# Binding a strand edge and its neighbouring helix on an acyl-CoA thioesterase

An exposed strand edge poses an awkward chemical problem. Its backbone can already hydrogen-bond to water, so a binder has to replace those bonds in good geometry while also fitting the side chains around them. On this target, an acyl-CoA thioesterase from Acidobacteriota, the strand lies beside a helix that mixes greasy and polar groups.

Target sequence: MNGMTGTAVNAVGGEVPASEIEVEVRYKETDQMGVVHHSNYLVWFELARTHHCRVAGMAYRKIEDEGYWLMVTGVQLKYRGGARYGDRVRVVCWLDRLKSRAMSFGYRVEVDERVLVEGRTDHVWVDKASGNHCRMPEVVVPIFRSMEGQKQA

The starting minibinder, 69 residues long: MPEIDLKKYSLPSLSGVKDILDEVLKRELGRKFTQKELEGYTVTLPLYFNEKSKGKYLVKLKIEKEKKS

Predicted starting complex, target first:
Amino acid sequence: MNGMTGTAVNAVGGEVPASEIEVEVRYKETDQMGVVHHSNYLVWFELARTHHCRVAGMAYRKIEDEGYWLMVTGVQLKYRGGARYGDRVRVVCWLDRLKSRAMSFGYRVEVDERVLVEGRTDHVWVDKASGNHCRMPEVVVPIFRSMEGQKQA
Amino acid sequence: MPEIDLKKYSLPSLSGVKDILDEVLKRELGRKFTQKELEGYTVTLPLYFNEKSKGKYLVKLKIEKEKKS
Repeated sequence: MNGMTGTAVNAVGGEVPASEIEVEVRYKETDQMGVVHHSNYLVWFELARTHHCRVAGMAYRKIEDEGYWLMVTGVQLKYRGGARYGDRVRVVCWLDRLKSRAMSFGYRVEVDERVLVEGRTDHVWVDKASGNHCRMPEVVVPIFRSMEGQKQA
Repeated sequence: MPEIDLKKYSLPSLSGVKDILDEVLKRELGRKFTQKELEGYTVTLPLYFNEKSKGKYLVKLKIEKEKKS
């Protein structure tokens, strides 16, 4: 129950677990009109993804301790509206696609039941020692597979 | 295609990508974009790794009018 509070539909039409965080918009995150700066959503995506991994049973730092990076290879943001100073913002996160060497997270930013921004972040695995792309480390496979809506192990 | 010195940024971090997005958007239009100017659009920023330059990426920003995805 804690952490995975809902579901989302992933890139291939599958229903997957979703988590959410709530952030309160800070003044410094807004422009002179009180509207959240368009790129600040990436900071919130990072918070939401970190939370999603944690509730799935993996501290994100553990990946780096094992000698790997999950390197960003792209982002996509679809802007439908803007959050404003003082809003209570829900950021929903899910695993959107999982491959042996890559993955994507999906995001949805909501205020008062309105979807303001939708996002996707794309990542590849990198072995820190070699600097090369690599396969997903075996130690984290069960955790990421659980984000696909399959039973763990 | 603009080159960005990615050694200035943390690419495991979306905060680092935020800085890249801000820089690329500013370069494309010569000024900061506002949130209102982007409403109704999809912004896509792929990050291409150039192995020969080690830490430089060829960045291709796409801004497209929103359509069903």

Nothing was tested at the bench: the structures and all effects on binding are a model's predictions.

Every change below was made in the binder, and three-letter residue names refer to the target unless marked as the binder's. At the start, the binder's second strand paired with the target backbone at Thr73, Val75, Leu77 and Tyr79, while its first helix covered Ser39, Leu42, Glu46 and Val72. Each variant was built from and compared with the incumbent, the best design up to that point.

## The loops flanking the interface

The first variant changed leucine 11 to tyrosine, proline 12 to valine and tyrosine 41 to valine. In the loop before the helix, the leucine had rested on Met71 and the proline on Trp69 and Met71, while the strand tyrosine paired with the Tyr79 backbone. The result was a large predicted loss. Binder Tyr11 added a backbone bond to Val72 and position 41 stayed paired, but binder Val12 lost Met71, and contacts with Gly82 disappeared elsewhere. Removing the rigid proline may have mattered, though no change was isolated.

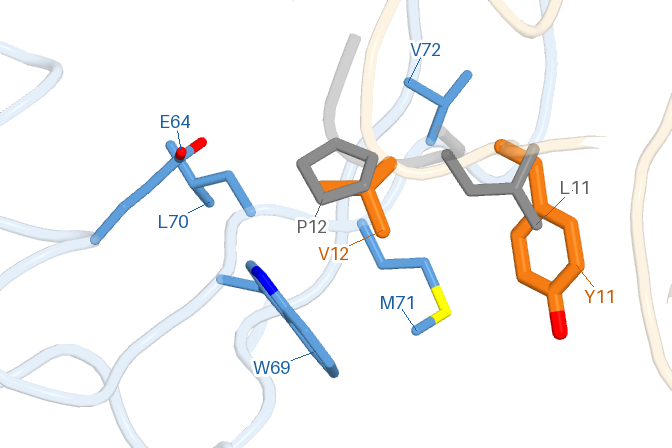
Proline 12 to valine and leucine 11 to tyrosine near Trp69, Met71 and Val72, with old side chains gray, new ones orange and target residues blue. Throughout, dashed lines are the polar contacts of just the one model drawn; the text goes by what most predictions agree on, which may be fewer bonds.

Next came phenylalanine 33 to isoleucine, glutamine 35 to histidine and leucine 47 to isoleucine. In the loop after the helix, the phenylalanine had grazed His38, and the glutamine had touched Val35, Tyr79 and Gly82 while bonding to the Gly81 backbone. The strand leucine had contacted Val72 and Thr73. This variant outperformed the start in silico and became the incumbent. Binder Ile33 settled against His38, and binder His35 added His38 and Tyr41 to the glutamine's partners, although binder Ile47 gave up Val72. Fuller packing in this aromatic corner plausibly explained the gain.

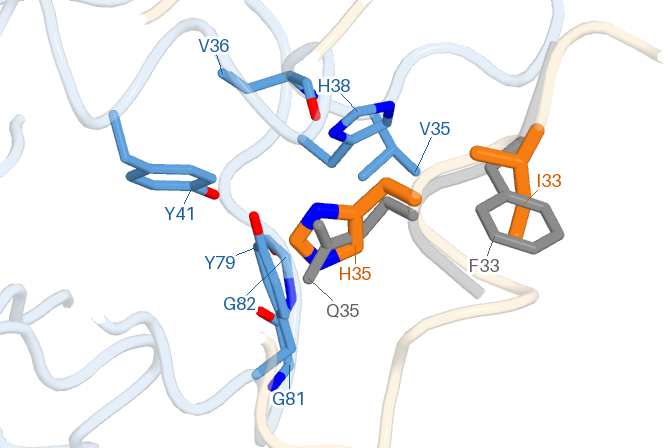
Glutamine 35 to histidine and phenylalanine 33 to isoleucine, with target Val35, His38, Tyr41 and Tyr79.

## Along the paired strand

Proline 46 to aspartate was combined with glutamate 51 to proline and glycine 55 to aspartate. The strand proline had brushed Thr73 and Gly74, and the other two sat in a loop without lasting target contact. The modelled interaction got stronger, and all three changes were kept. The contacts did not explain why: the loop positions remained uninvolved, and binder Asp46 approached the like-charged Asp122. Relieving a strand of proline, which lacks a backbone NH, may have helped.

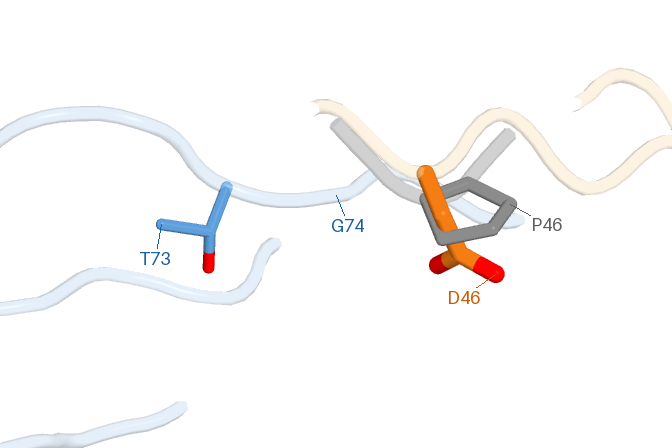
Proline 46 to aspartate beside target Thr73 and Gly74.

Valine 43 to tyrosine was tried alone, at a strand position that paired with the Leu77 backbone and leaned on Tyr79. It ranked far lower. The new ring touched both residues and hydrogen-bonded to Tyr79, with the pairing intact. Added contacts therefore did not ensure a predicted gain, and the position probably suited a compact, beta-branched side chain.

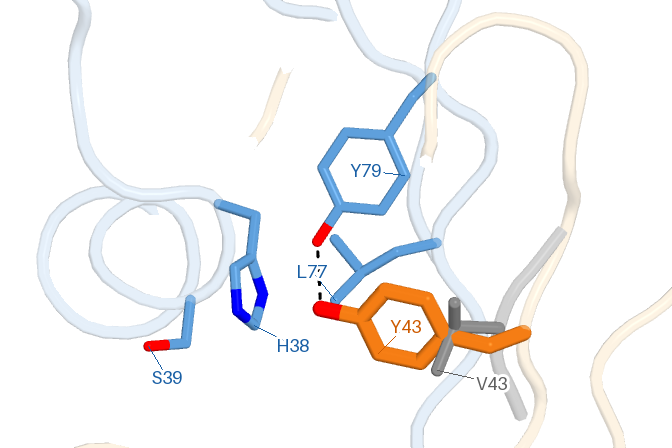
Valine 43 to tyrosine among target His38, Ser39, Leu77 and Tyr79.

Next door, threonine 42 to alanine shortened a side chain lying against Gln76 and Lys78. The ranking hardly moved, and the incumbent stayed. Alanine only skimmed Leu77 and Lys78, suggesting that the threonine's packing contributed little.

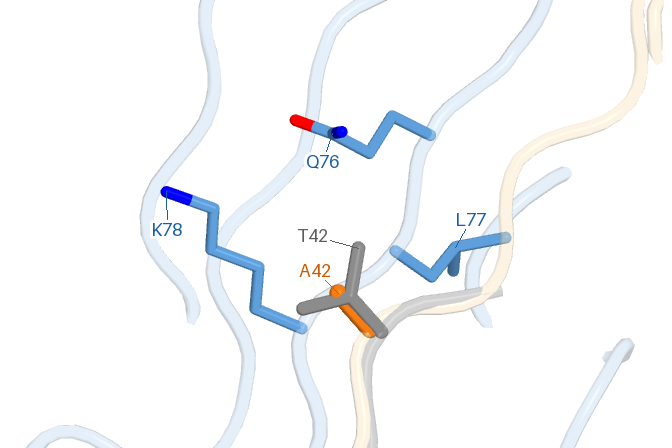
Threonine 42 to alanine opposite target Gln76, Leu77 and Lys78.

Another variant joined serine 13 to aspartate, leucine 45 to asparagine and phenylalanine 49 to leucine. The loop serine had lightly touched Glu46 and Val72, the strand leucine had paired with Val75, and the loop phenylalanine had covered Met71 and His133. It underperformed in silico. Binder Asn45 stayed paired, but binder Leu49 lost contact, binder Asp13 sat near the negative Glu46, and binder Ser15 lost its bond to that glutamate. Charge repulsion or asparagine's poor fit to strands could have been responsible.

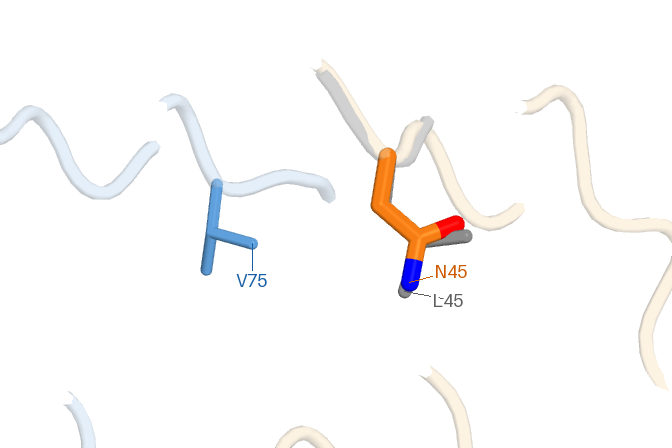
Leucine 45 to asparagine next to target Val75.

## Around target His38 and Tyr79

Serine 13 to alanine came with histidine 35 to glutamine and phenylalanine 49 to proline. These replaced the light touch on Glu46 and Val72, the ring in the aromatic corner, and the cover over Met71 and His133. Predicted binding was about level, so nothing was adopted. Binder Ala13 still grazed Glu46, binder Gln35 missed Tyr41, and binder Pro49 made no lasting contact. This cautioned against crediting histidine alone for the earlier gain.

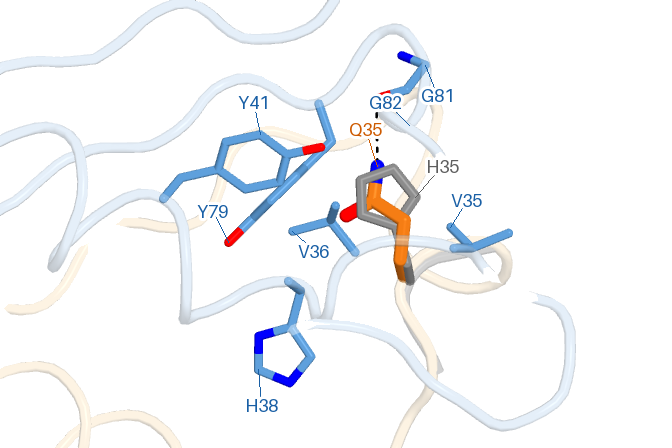
Histidine 35 to glutamine, with target Val35, His38, Tyr41 and Tyr79.

The following variant carried leucine 21 to tyrosine, aspartate 46 to glutamate and phenylalanine 49 to valine. The helix leucine had only just reached Ser39, Leu42 and Leu77, the aspartate lay near Asp122, and the phenylalanine met Met71 and His133. It ranked alongside the incumbent and was not kept. Binder Tyr21 contacted His38, Ser39, Leu42, Val75 and Leu77 and bonded to Tyr79, while binder Glu46 brushed the target strand and binder Val49 lost contact. The effects may have cancelled, or each may have been small.

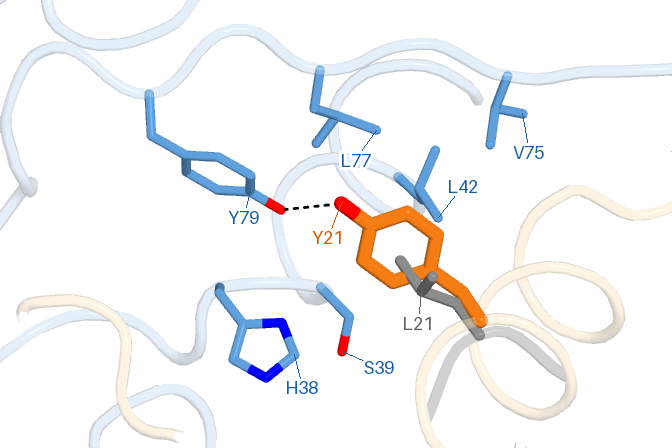
Leucine 21 to tyrosine among target His38, Ser39, Leu42, Val75, Leu77 and Tyr79.

Tyrosine 41 to phenylalanine removed a hydroxyl from a binder residue that met Tyr79 through its backbone. The model saw no real difference, and tyrosine stayed. The pairing persisted, as expected for a contact that did not involve the hydroxyl.

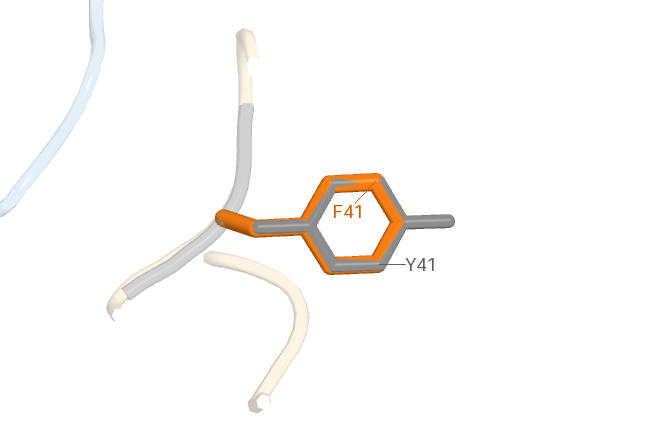
Tyrosine 41 to phenylalanine, with no target residue near enough to draw.

## The binder helix and its adjoining loops

Proline 12 to lysine altered a loop residue that, in the incumbent, rested only on Trp69. The variant was more likely to bind, by the model, and became the incumbent. Lysine lay against both Trp69 and Met71. Its long hydrocarbon stem probably spanned these nonpolar side chains, which the shorter valine had not done.

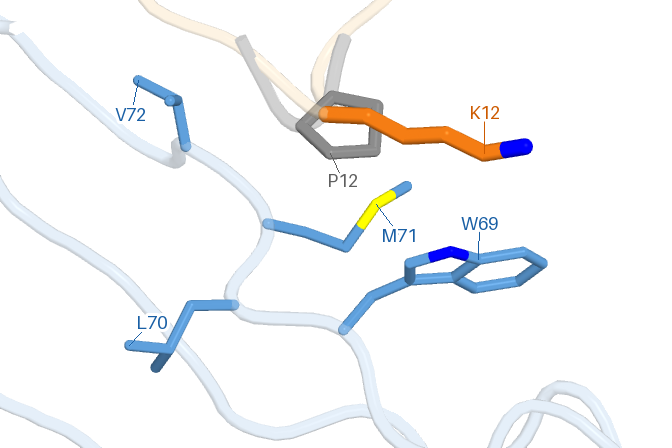
Proline 12 to lysine beside target Trp69 and Met71.

Serine 10 to proline, valine 17 to leucine and glutamate 64 to lysine followed. Only the helix valine had steady partners, Val72 and Val75. The modelled interaction got weaker. Binder Leu17 lost Val75, binder Leu14 and Lys18 came off Leu42, and binder Lys12 left Met71. The larger side chain may have displaced the helix, though the new proline could also have contributed.

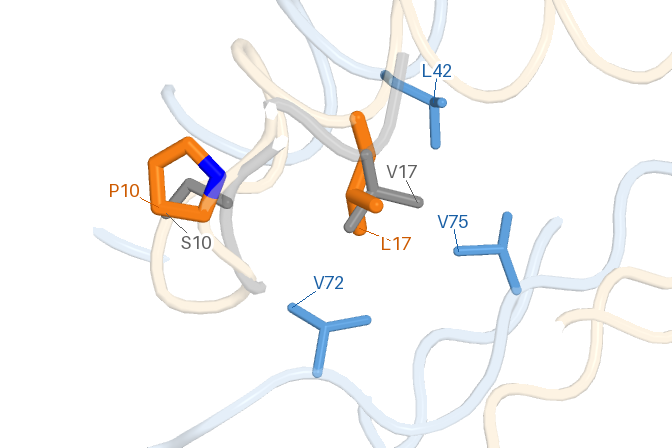
Valine 17 to leucine and serine 10 to proline, with target Leu42, Val72 and Val75.

Valine 17 to leucine was then combined with aspartate 5 to glutamate and isoleucine 33 to leucine. The valine had sat on Val72 and Val75 and the isoleucine on His38, while the aspartate had no steady partner. This variant underperformed by a wide margin in silico. Binder Leu17 reached Leu42 as well as both valines, and binder Leu33 bonded to His38 through its backbone. However, binder Leu11 lost its backbone bond to Val72, and binder Lys12 lost Trp69 and Met71. Extra bulk under the helix may have disturbed the preceding loop.

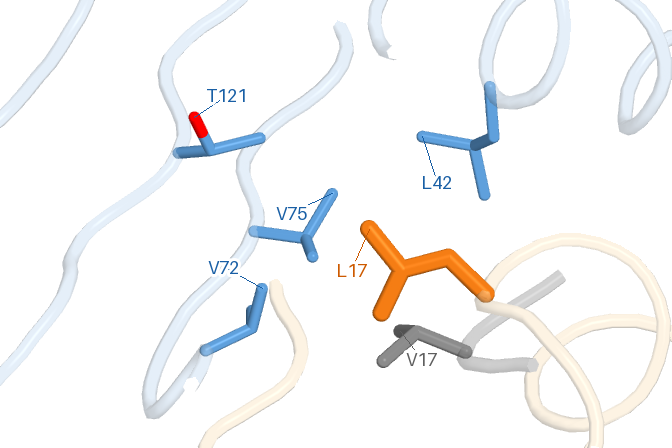
Valine 17 to leucine among target Leu42, Val72, Val75 and Thr121.

The next set was isoleucine 4 to phenylalanine, leucine 11 to lysine and isoleucine 33 to leucine. Position 4 had no lasting contact, position 11 paired with Val72, and position 33 touched His38. A predicted loss followed. Binder Lys11 kept the pairing and added Met71, binder Leu33 only grazed His37 and His38, and binder Phe4 stayed off the interface. These contacts offered no clear cause.

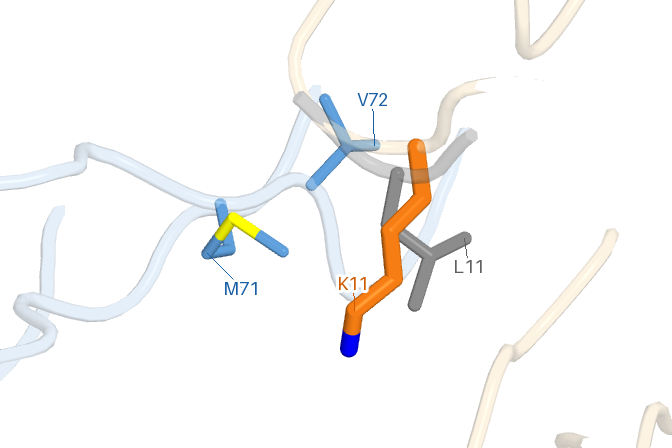
Leucine 11 to lysine near target Met71 and Val72.

Isoleucine 33 to leucine was also made alone, again replacing the side chain against His38. It ranked about the same and was not adopted. Leucine scarcely reached His38, so that contact seemed dispensable, and the preceding two losses probably involved the accompanying changes.

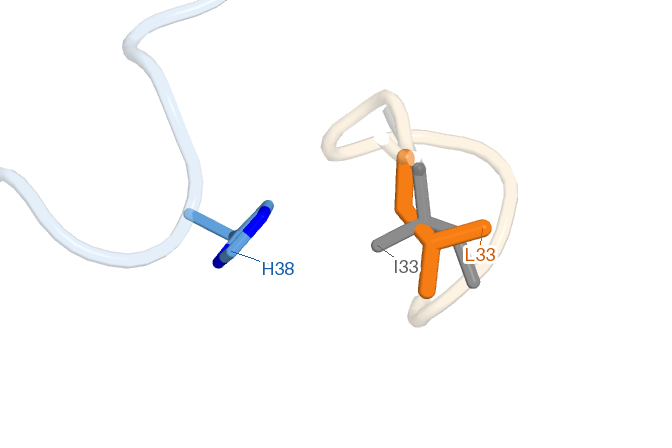
Isoleucine 33 to leucine beside target His38.

Leucine 11 to arginine, serine 15 to isoleucine and tyrosine 41 to asparagine came together. The leucine and tyrosine had made backbone bonds to Val72 and Tyr79, and the helix serine had bonded to Glu46. There was neither a predicted gain nor a loss, so the incumbent remained. Both pairings survived, binder Arg11 made further contact with Val72, and binder Ile15 leaned on Glu46 without the hydrogen bond. All three positions appeared tolerant.

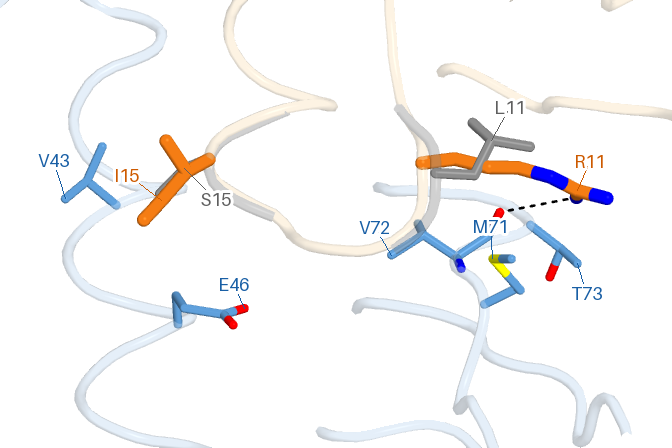
Leucine 11 to arginine and serine 15 to isoleucine, with target Glu46, Met71 and Val72.

## Where strand and helix meet the target

One variant changed valine 43 to methionine, threonine 44 to tyrosine and leucine 45 to serine. The valine had paired with Leu77 and touched Tyr79, the threonine had bonded to Gln76, and the leucine had paired with Val75. The model judged it less likely to bind. The backbone pairing held, but binder Tyr44 touched Gln76 without a hydrogen bond. That loss, or the removal of strand-favoring valine and nonpolar leucine, may have been the cost.

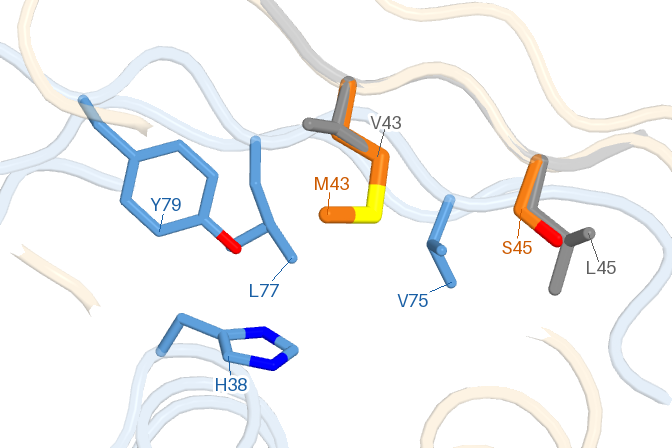
Valine 43 to methionine and leucine 45 to serine along target Val75, Leu77 and Tyr79.

Valine 17 to tryptophan was accompanied by tyrosine 41 to lysine and valine 43 to methionine. The helix valine had covered Val72 and Val75, and the other two had paired with Tyr79 and Leu77. The combination ranked lower. Both pairings remained, and binder Trp17 spread from Val72 to Val75 and bonded to the Val72 backbone, but binder Lys18 lost Leu42. Enlarging either valine again looked unfavorable, although their effects could not be separated.

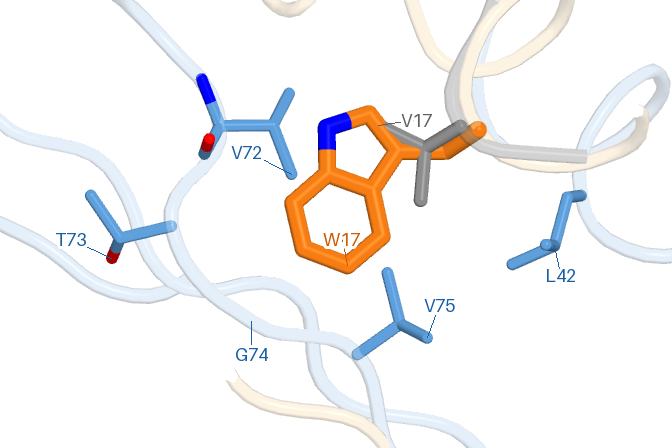
Valine 17 to tryptophan, with target Leu42 and Val72 through Val75.

Lysine 18 to leucine was tried with isoleucine 33 to threonine and aspartate 46 to alanine. The helix lysine had stretched across Ser39, Asn40, Leu42 and Val43, the isoleucine had touched His38, and the aspartate lay near Asp122. The modelled interaction weakened. Binder Thr33 held His38 and binder Ala46 removed the like-charge pairing, but binder Leu18 reached only Ser39 and Leu42. Losing lysine's reach over a partly polar surface was a plausible cause.

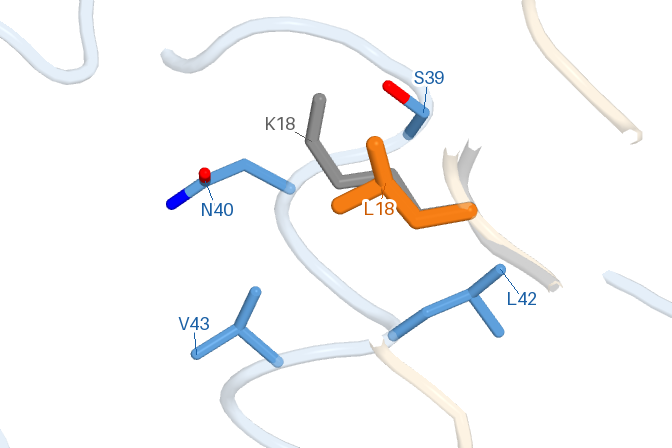
Lysine 18 to leucine against target Ser39, Asn40, Leu42 and Val43.

## The interface as a whole

The best design overall was the incumbent established by proline 12 to lysine, and it ranked far higher than the start. It also carried phenylalanine 33 to isoleucine, glutamine 35 to histidine, proline 46 to aspartate, leucine 47 to isoleucine, glutamate 51 to proline and glycine 55 to aspartate.

Final sequence: MPEIDLKKYSLKSLSGVKDILDEVLKRELGRKITHKELEGYTVTLDIYFNPKSKDKYLVKLKIEKEKKS

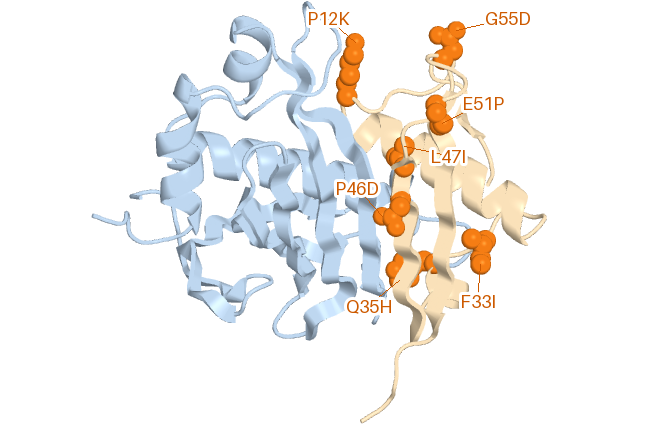
The final complex, with the target pale blue, the binder pale orange and side chains that differ from the start as orange spheres.

The predictions favored a binder strand paired with the target from Thr73 to Tyr79, with compact valine at binder position 43 and, less certainly, hydrogen-bonding threonine at 44 and nonpolar leucine at 45. On the helix, they favored binder Val17 against Val72 and Val75, and the long binder Lys18 across the target helix. Binder Leu14 sat among Leu42, Phe45 and Val72 but was never varied. At the flanks, binder Lys12 over Trp69 and Met71 was the only gain traced to a single change, while histidine or glutamine at binder position 35 could bond to Gly81.

Binder positions 15, 33, 41, 42 and 49 each accepted some substitution without a net predicted cost. The model disfavored variants with larger side chains at binder positions 17 or 43, polar ones at 45, or an acid at 13 beside Glu46, although only tyrosine at 43 was tested alone. Across this site, the predictions favored side chains that let the strand, helix and loops stay seated together over bulky ones that merely touched more of the target.